# Sequence changes in a nanobody against acyl carrier protein

The target was acyl carrier protein from Bacillota.

Target sequence: MDYLETVIDLISKNLEVPKEKLNAQTDIVNDLDADSLDLVEMVMNIEDEFDIQIDDDVLVNLHTIGDVARELEELDTNR

Starting nanobody (VHH), numbered sequentially along the chain: DVQLQASGGGSVQAGGSLRLSCVASQNLPNARLVGWYRQVPGSQRERVALIYKEDTKYAGSVEGRFTISRDNAKNSIYLQMNNLKPEDSAVYYCRAFYGRNYWGQGTQVTVSS

A model of the two together, with the target as the first chain:
Amino acid sequence: MDYLETVIDLISKNLEVPKEKLNAQTDIVNDLDADSLDLVEMVMNIEDEFDIQIDDDVLVNLHTIGDVARELEELDTNR
Amino acid sequence: DVQLQASGGGSVQAGGSLRLSCVASQNLPNARLVGWYRQVPGSQRERVALIYKEDTKYAGSVEGRFTISRDNAKNSIYLQMNNLKPEDSAVYYCRAFYGRNYWGQGTQVTVSS
Repeated sequence: MDYLETVIDLISKNLEVPKEKLNAQTDIVNDLDADSLDLVEMVMNIEDEFDIQIDDDVLVNLHTIGDVARELEELDTNR
Repeated sequence: DVQLQASGGGSVQAGGSLRLSCVASQNLPNARLVGWYRQVPGSQRERVALIYKEDTKYAGSVEGRFTISRDNAKNSIYLQMNNLKPEDSAVYYCRAFYGRNYWGQGTQVTVSS
């Protein structure tokens, strides 16, 4: 599974941002005008889509799309 | 199954305060996300305030005026609304997420100038 592409697709859909504007270095808050409520719901939607939980200690370190993709890959392959 | 019962709405003059309550039928401590949303007829439901895993977040339009809280012992979610404005008039819905979303039935807030 290409976790980066999957996260990009999900973020594009949830924030209504064209995929061509998104890459692994995209900062979800600073580059996408996502406010704190957008971020919370997006994280919850990701957790629901992949049937996983992301710990709060991990969430504070997830700033870019790449950060999210790496965490999803780690959680999915280690379960 | 979880049921949410929202209450505390009413009519108030601008500048006034209201406190909304939402009682969950069970197991509120297990909800990872709780929050309040509002909807004006003909518009999309708008996010107002959320608690996610101990972090509170607010819409910019209500920050500094509204305070969300939860009392897990009472299975309750609260929204303290201060310095109310006519644009705050809406039906307010509480939400709790337990792997599925549960919504309250709504409580009307009407702020007159």

All structures and binding outcomes here came from computation, and none was measured.

## 1. K57S, F97Y, Y98F

The first mutant changed binder Lys57 in CDR2 and Phe97 and Tyr98 in CDR3. Their original contacts were unknown, because the starting nanobody, which served as the parent sequence, could not be placed reliably on the target. With these changes in place, predicted binding was about the same as before. The mutant had no dependable pose either and was set aside.

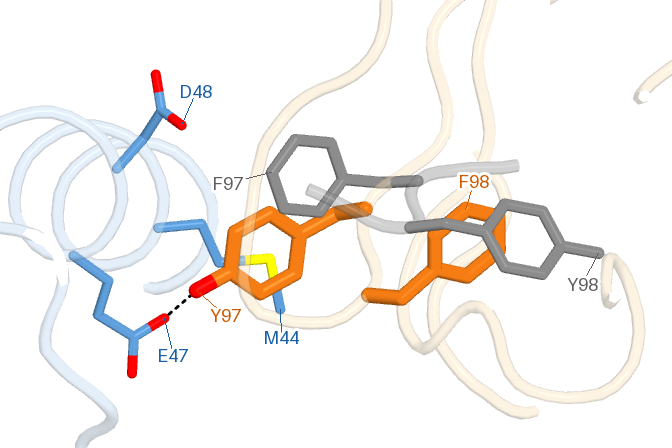
F97Y and Y98F near target Met44, Glu47 and Asp48, with old side chains in gray, new ones in orange and target residues in blue. In every panel, a dashed line is a polar contact in that particular model; the description keeps to bonds found in a majority of the models.

## 2. R95Y, F97L

Binder Arg95 and Phe97, CDR3 residues with no established partners, became tyrosine and leucine. The result was a loss of predicted affinity. The mutant's placement was uncertain, so contacts could not explain the loss.

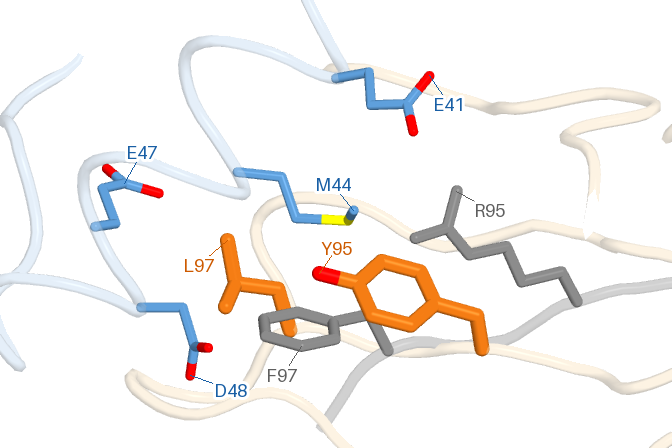
F97L and R95Y with target Glu41, Met44, Glu47 and Asp48.

## 3. A59K, R95F

This mutant added a positive charge at binder Ala59 in CDR2 and removed one at Arg95, neither of which had known contacts. The pair weakened predicted binding. No trustworthy pose emerged, although the unchanged net charge suggested that something more local mattered.

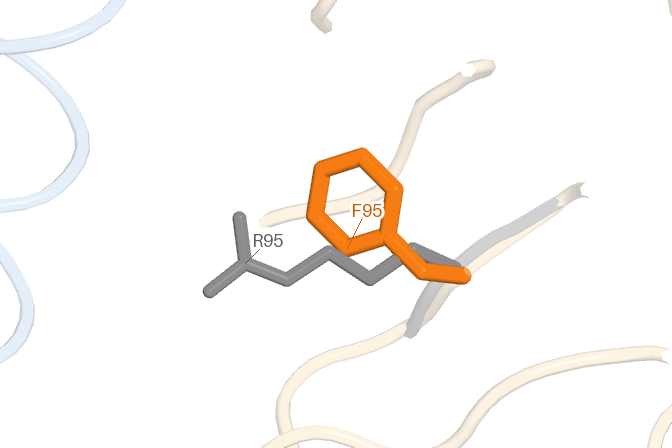
R95F with the old binder laid onto the new pose, where no target residue was near enough to draw.

## 4. R32H, R95Y

Binder Arg32 in CDR1 became histidine and Arg95 became tyrosine, with the partners of both arginines still unknown. With these changes, modelled binding was weaker than for the parent sequence. The binding geometry remained unresolved, and the two effects could not be separated.

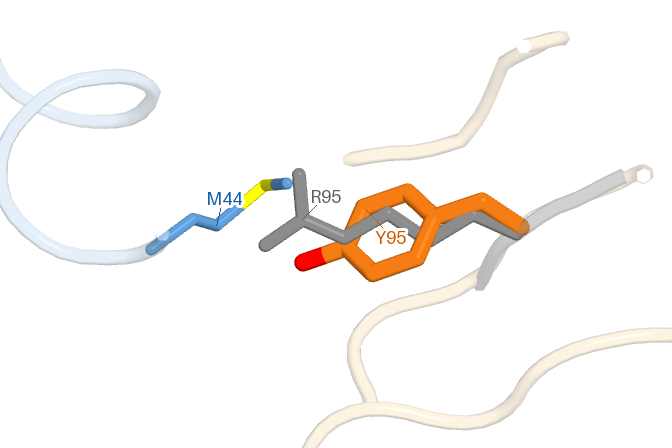
R95Y beside target Met44, with the old binder laid onto the new pose.

## 5. L33V, R95N

Binder Leu33 in CDR1 was shortened to valine, and Arg95 became a neutral asparagine. Neither had an assignable contact beforehand. Predicted affinity fell, and again there was no reliable interface to interpret.

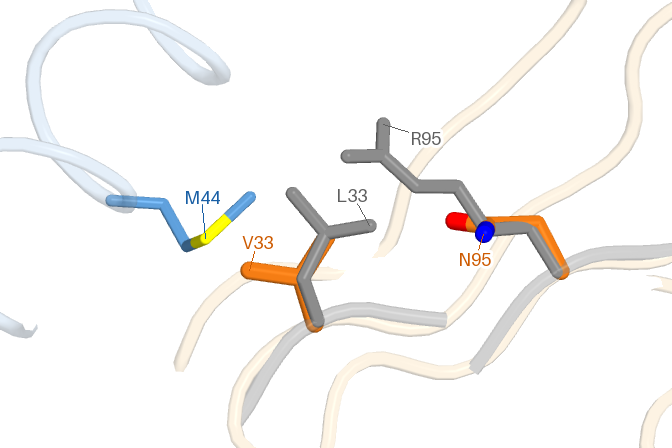
L33V and R95N near target Met44, with the old binder superimposed on the new pose.

## 6. Y52K, R95I

Lysine replaced binder Tyr52 in CDR2 and isoleucine replaced Arg95, both without known partners. The changes weakened computed binding and left the pose uncertain. Mutants 2 through 6 had all lost Arg95, which hinted that it was useful, though it was never changed alone. None of them was carried forward.

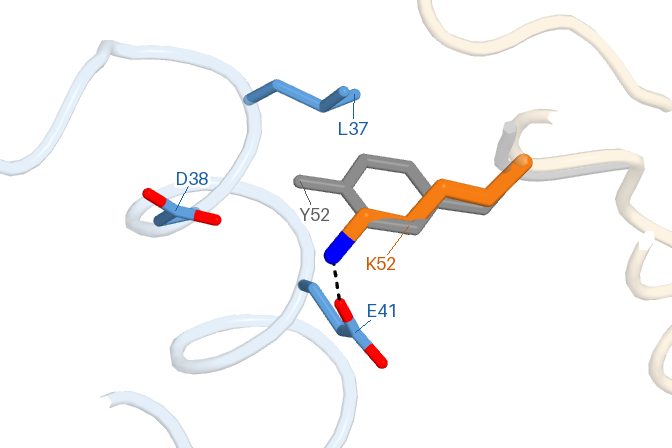
Y52K near target Leu37, Asp38 and Glu41, with the old binder laid onto the new pose.

## 7. K57A, F97Y

Binder Lys57 was trimmed to alanine, and Phe97 gained a hydroxyl as tyrosine. Neither old residue had defined contacts. With both changes in place, predicted binding was far stronger than for the parent sequence, and this mutant became the new parent.

A confident pose appeared. Binder Ala57 nestled against target Ser36, Leu37 and Val40, while binder Tyr97 lay on target Met44 and hydrogen-bonded to Asp48. Alanine probably fitted against the helix more easily than a long, charged lysine. Mutant 1 had also carried F97Y, so that change did not guarantee a gain.

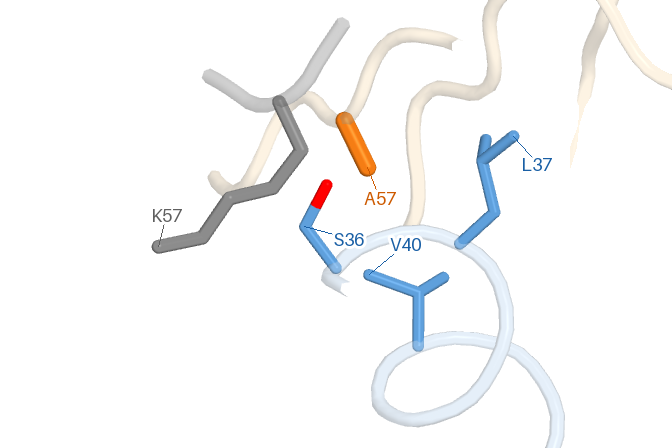
K57A with target Ser36, Leu37 and Val40.

## 8. Y52E, D55E

Two binder CDR2 residues became glutamate. Tyr52 had rested on target Val40, Val43, Met44 and Glu47, hydrogen-bonding to the last, and binder Asp55 had sat near the like-charged target Asp56. The mutant showed a large loss of predicted affinity and was dropped. It no longer had a reliable pose. Glutamate at position 52 probably gave up hydrophobic packing and repelled target Glu47, while D55E preserved the existing charge conflict.

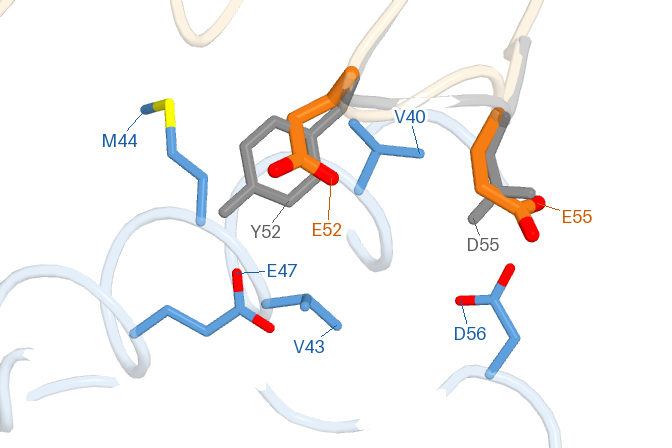
Y52E and D55E laid onto the parent's pose, with target Val40, Val43, Met44, Glu47 and Asp56.

## 9. Y58N, Y97L

Binder Tyr58 in CDR2 had made a backbone hydrogen bond to target Ser36, and binder Tyr97 had engaged target Met44 and Asp48. Replacing them with asparagine and leucine greatly weakened predicted binding, so the parent sequence stayed. The mutant could not be placed with confidence. Leucine had no hydroxyl to offer Asp48, a plausible cost, although Y58N may also have contributed.

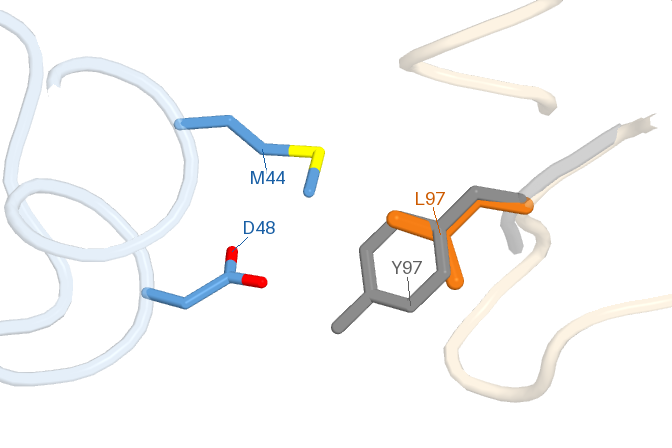
Y97L laid onto the parent's pose, beside target Met44 and Asp48.

## 10. D55G, R95N

Glycine replaced binder Asp55, near target Asp56, and asparagine replaced binder Arg95, which had formed a salt bridge with target Glu41. With these changes, modelled binding was weaker than for the parent sequence, which was retained.

Neither new residue held a steady contact. Binder Tyr37 and Arg47 picked up contacts with target Glu41, but binder Tyr52 lost target Val43 and binder Ala57 lost target Val40. Losing the salt bridge and this packing probably outweighed any relief from repulsion.

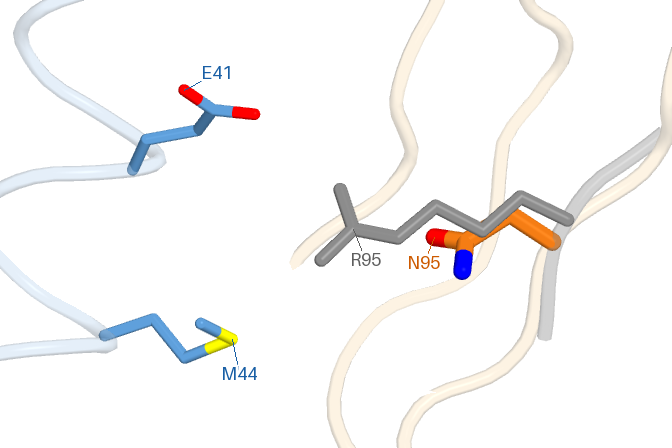
R95N with target Glu41 and Met44.

## 11. A57S, R95Y

Binder Ala57, which had touched target Ser36, Leu37 and Val40, became serine, and binder Arg95, the partner of target Glu41, became tyrosine. Predicted affinity declined, and neither change was kept.

The pose shifted. Binder Ser57 retained only target Leu37, and binder Tyr95 merely grazed target Met44. Binder Arg32 traded its salt bridge with target Asp48 for one with Asp56. The shift suggested that the original residues had helped hold the nanobody in register.

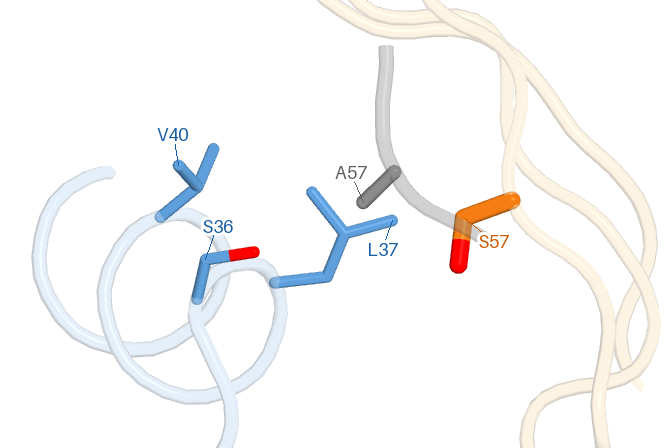
A57S with target Ser36, Leu37 and Val40.

## 12. L50D, D55Q, Y58L

Three binder CDR2 residues changed: Leu50, which had packed against target Leu37, Val40 and Glu41; Asp55, near target Asp56; and Tyr58, bonded through its backbone to target Ser36. The combination sharply weakened computed binding and was discarded. No dependable pose remained. Aspartate at position 50 was a likely cause, since it put a negative charge against hydrophobic side chains and next to a glutamate.

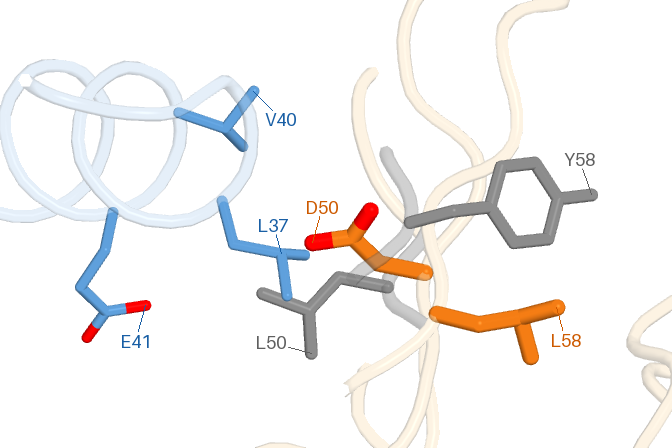
L50D and Y58L with target Leu37, Val40 and Glu41.

## 13. Y52H, D55I, Y98I

Binder Tyr52, which had spanned target Val40, Val43, Met44 and Glu47, became histidine. Isoleucine replaced both binder Asp55, near target Asp56, and binder Tyr98, which had no consistent contact. With all three in place, predicted binding was stronger, and this mutant became the parent sequence.

Binder His52 kept the packing on target Met44 and the hydrogen bond to Glu47, and binder Ile55 rested against target Asp56. Binder Arg32 added packing on target Met44 and Asp48 and a salt bridge to Asp51, while binder Tyr58 lost its backbone bond. Relief of charge repulsion plausibly helped, but no change was isolated.

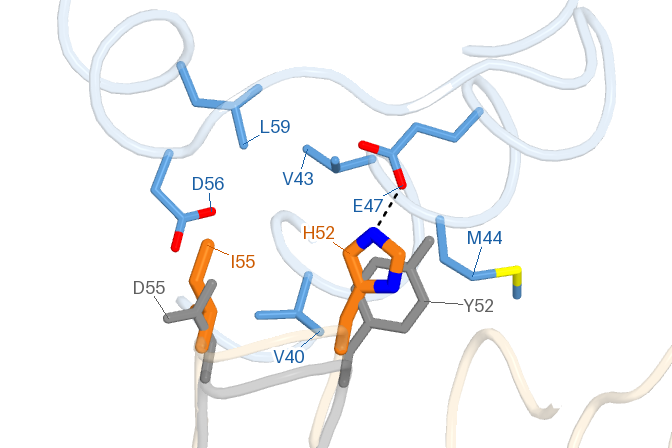
Y52H and D55I with target Val40, Val43, Met44, Glu47, Asp56 and Leu59.

## 14. L50K, Y58W

Lysine replaced binder Leu50, which had lain against target Leu37 and Val40, and tryptophan replaced binder Tyr58, which had only brushed target Ser36 and Leu37. Predicted affinity dropped steeply, and the parent sequence stood. The pose became uncertain. Mutants with either charge at position 50 had now fared badly, suggesting a need for a hydrophobic residue, though both had also changed Tyr58.

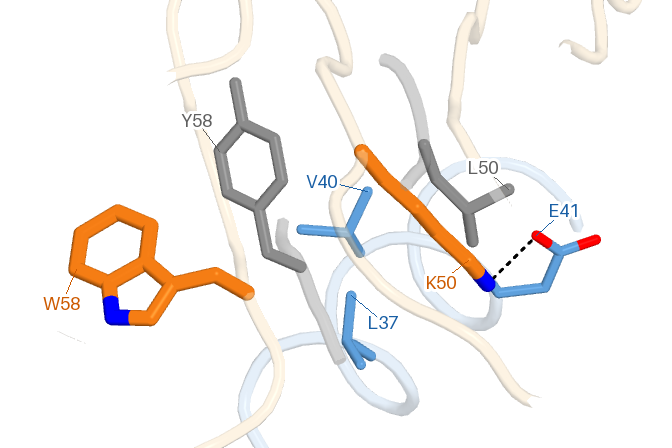
L50K and Y58W with target Leu37, Val40 and Glu41.

## 15. K53I, I55S

Binder Lys53 in CDR2 had formed a salt bridge with target Glu47 and a hydrogen bond to the backbone of target Ile54, while binder Ile55 had touched target Asp56. Changing them to isoleucine and serine greatly weakened modelled binding, and the mutant was set aside.

Binder Ile53 packed against target Asp56, and binder Ser55 hydrogen-bonded to it. These contacts apparently could not replace those of the lysine, or the lost salt bridge between binder Arg32 and target Asp51.

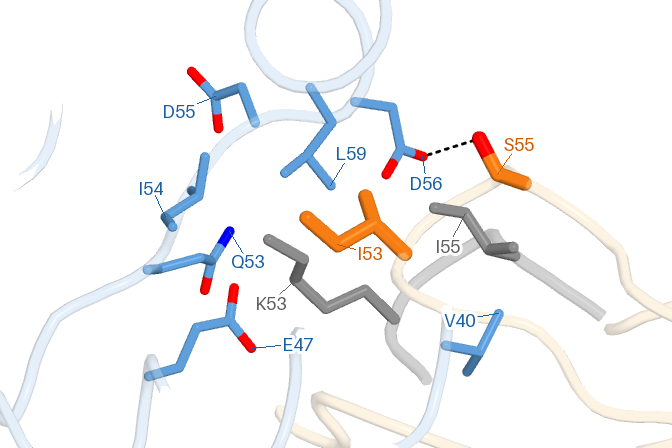
K53I and I55S with target Val40, Glu47, Gln53, Ile54 and Asp56.

## 16. K53R, E54D

Binder Lys53, the partner of target Glu47 and Ile54, became arginine, and binder Glu54, in marginal contact with target Asp56, became aspartate. With this pair in place, predicted binding was stronger, and the mutant took over as the parent sequence.

Binder Arg53 bridged both target Glu47 and Asp56, packed against target Gln53 and kept the backbone bond. Its broad guanidinium group probably suited this acidic site, perhaps offsetting the nearness of binder Asp54 to target Asp56. Binder Ile55 moved from target Asp56 to Val40, which binder Leu50 released.

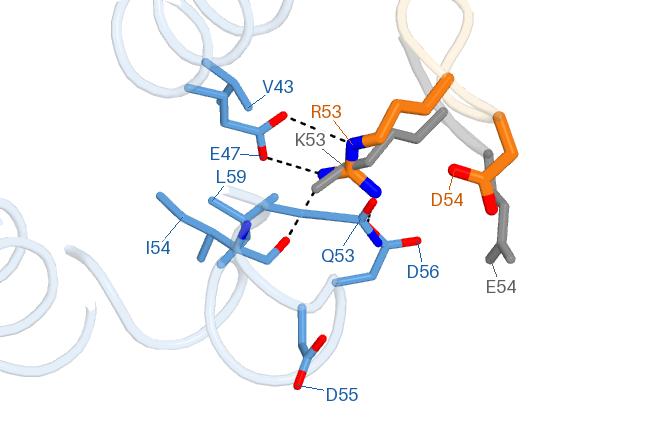
K53R and E54D with target Val43, Glu47, Gln53, Ile54 and Asp56.

## 17. I55V, A57R, A59V

Valine replaced binder Ile55, which had touched target Val40, and binder Ala59, which had skimmed target Leu37. Arginine replaced binder Ala57, seated against target Ser36, Leu37 and Val40. The outcome was a large loss of predicted affinity, and nothing was carried forward.

Binder Arg57 still reached target Ser36 and Val40 but not Leu37, and both valines made only glancing contact. Binder Arg47 lost its hydrogen bond to the backbone of target Leu37. Bulk at position 57 may have disturbed the close fit, while the shorter Val55 gave up packing.

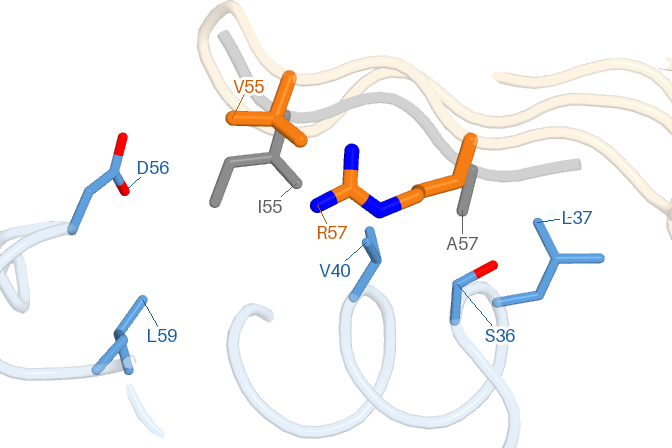
A57R and I55V with target Ser36, Leu37, Val40, Asp56 and Leu59.

## 18. Y58W, Y97K

Binder Tyr58, at the fringe of target Ser36 and Leu37, became tryptophan. Binder Tyr97, which had packed against target Met44 and Asp48 and hydrogen-bonded to the latter, became lysine. The changes greatly weakened computed binding and were not kept.

Binder Lys97 still touched target Met44 and formed a salt bridge with Asp48, and binder Trp58 made a backbone bond to target Ser36. However, binder Arg32 lost target Met44 and Asp51. The new salt bridge seemed a poor trade for the aromatic ring and neighboring contacts, although tryptophan could have shared the blame.

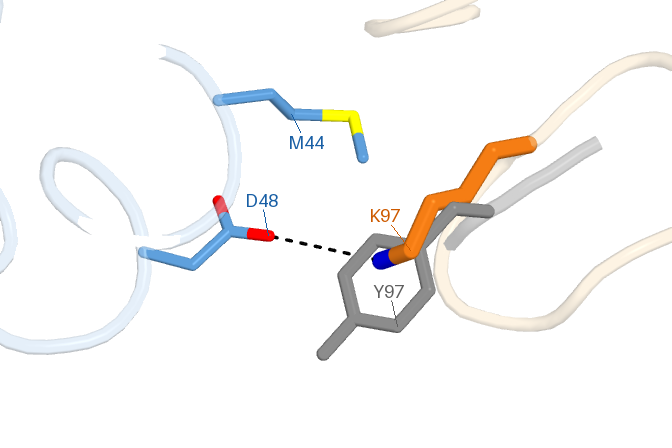
Y97K with target Met44 and Asp48.

## 19. R32L, R53G, D54N

Three charged binder residues became neutral. Arg32 had touched target Met44 and bridged Asp48 and Asp51, Arg53 had bridged target Glu47 and Asp56, and Asp54 had sat near target Asp56. With these changes, predicted binding was weaker than for the parent sequence, which was retained.

Binder Leu32 packed against target Met44, Asp48 and Gln53. Binder Gly53 scarcely reached target Asp56, to which binder Asn54 made a backbone hydrogen bond. New packing and reduced repulsion probably compensated only partly for the missing salt bridges.

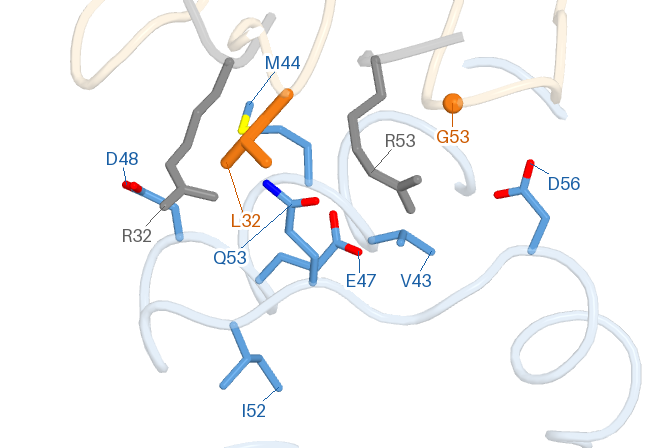
R32L and R53G with target Met44, Glu47, Asp48, Gln53 and Asp56.

## The resulting design and the target's preferences

Mutant 16 was the best design, with a confident modelled interface and far stronger predicted binding than the start. It carried Y52H, K53R, E54D, D55I, K57A, F97Y and Y98I.

Final sequence: DVQLQASGGGSVQAGGSLRLSCVASQNLPNARLVGWYRQVPGSQRERVALIHRDITAYAGSVEGRFTISRDNAKNSIYLQMNNLKPEDSAVYYCRAYIGRNYWGQGTQVTVSS

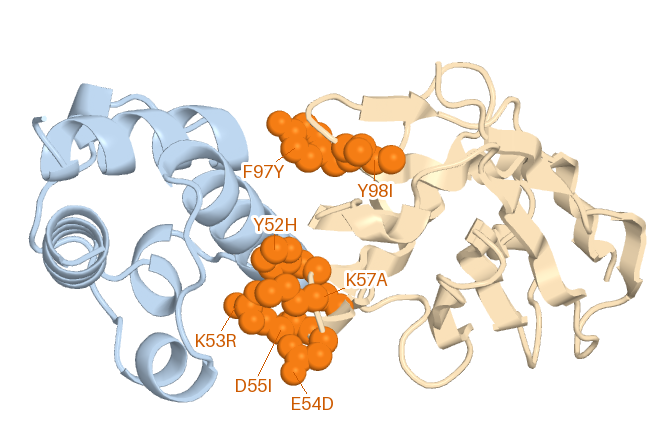
The whole final complex, with the target in pale blue, the binder in pale orange and side chains differing from the start as orange spheres.

The predictions favored a binder that covered the target's hydrophobic helical strip of Leu37, Val40, Val43 and Met44. On the binder, this meant a small alanine at 57 and aliphatic side chains at 33, 50 and 55. Rings able to hydrogen-bond suited the strip's edge, where binder His52 reached target Glu47 and binder Tyr97 reached target Asp48.

For the surrounding acids, the predictions favored binder arginines: Arg32 for target Asp48 and Asp51, framework Arg47 for target Asp38 and Glu41, Arg53 for target Glu47 and Asp56, and Arg95 for target Glu41.

Because changes always came in groups, these preferences remained inferences. The predictions disfavored mutants with a charge at binder position 50 or 52, a long basic side chain at 57, leucine or lysine at 97, or no positive charge at 53 or 95. Even on this acidic target, they favored positive charge only where it could reach a carboxylate without displacing close packing.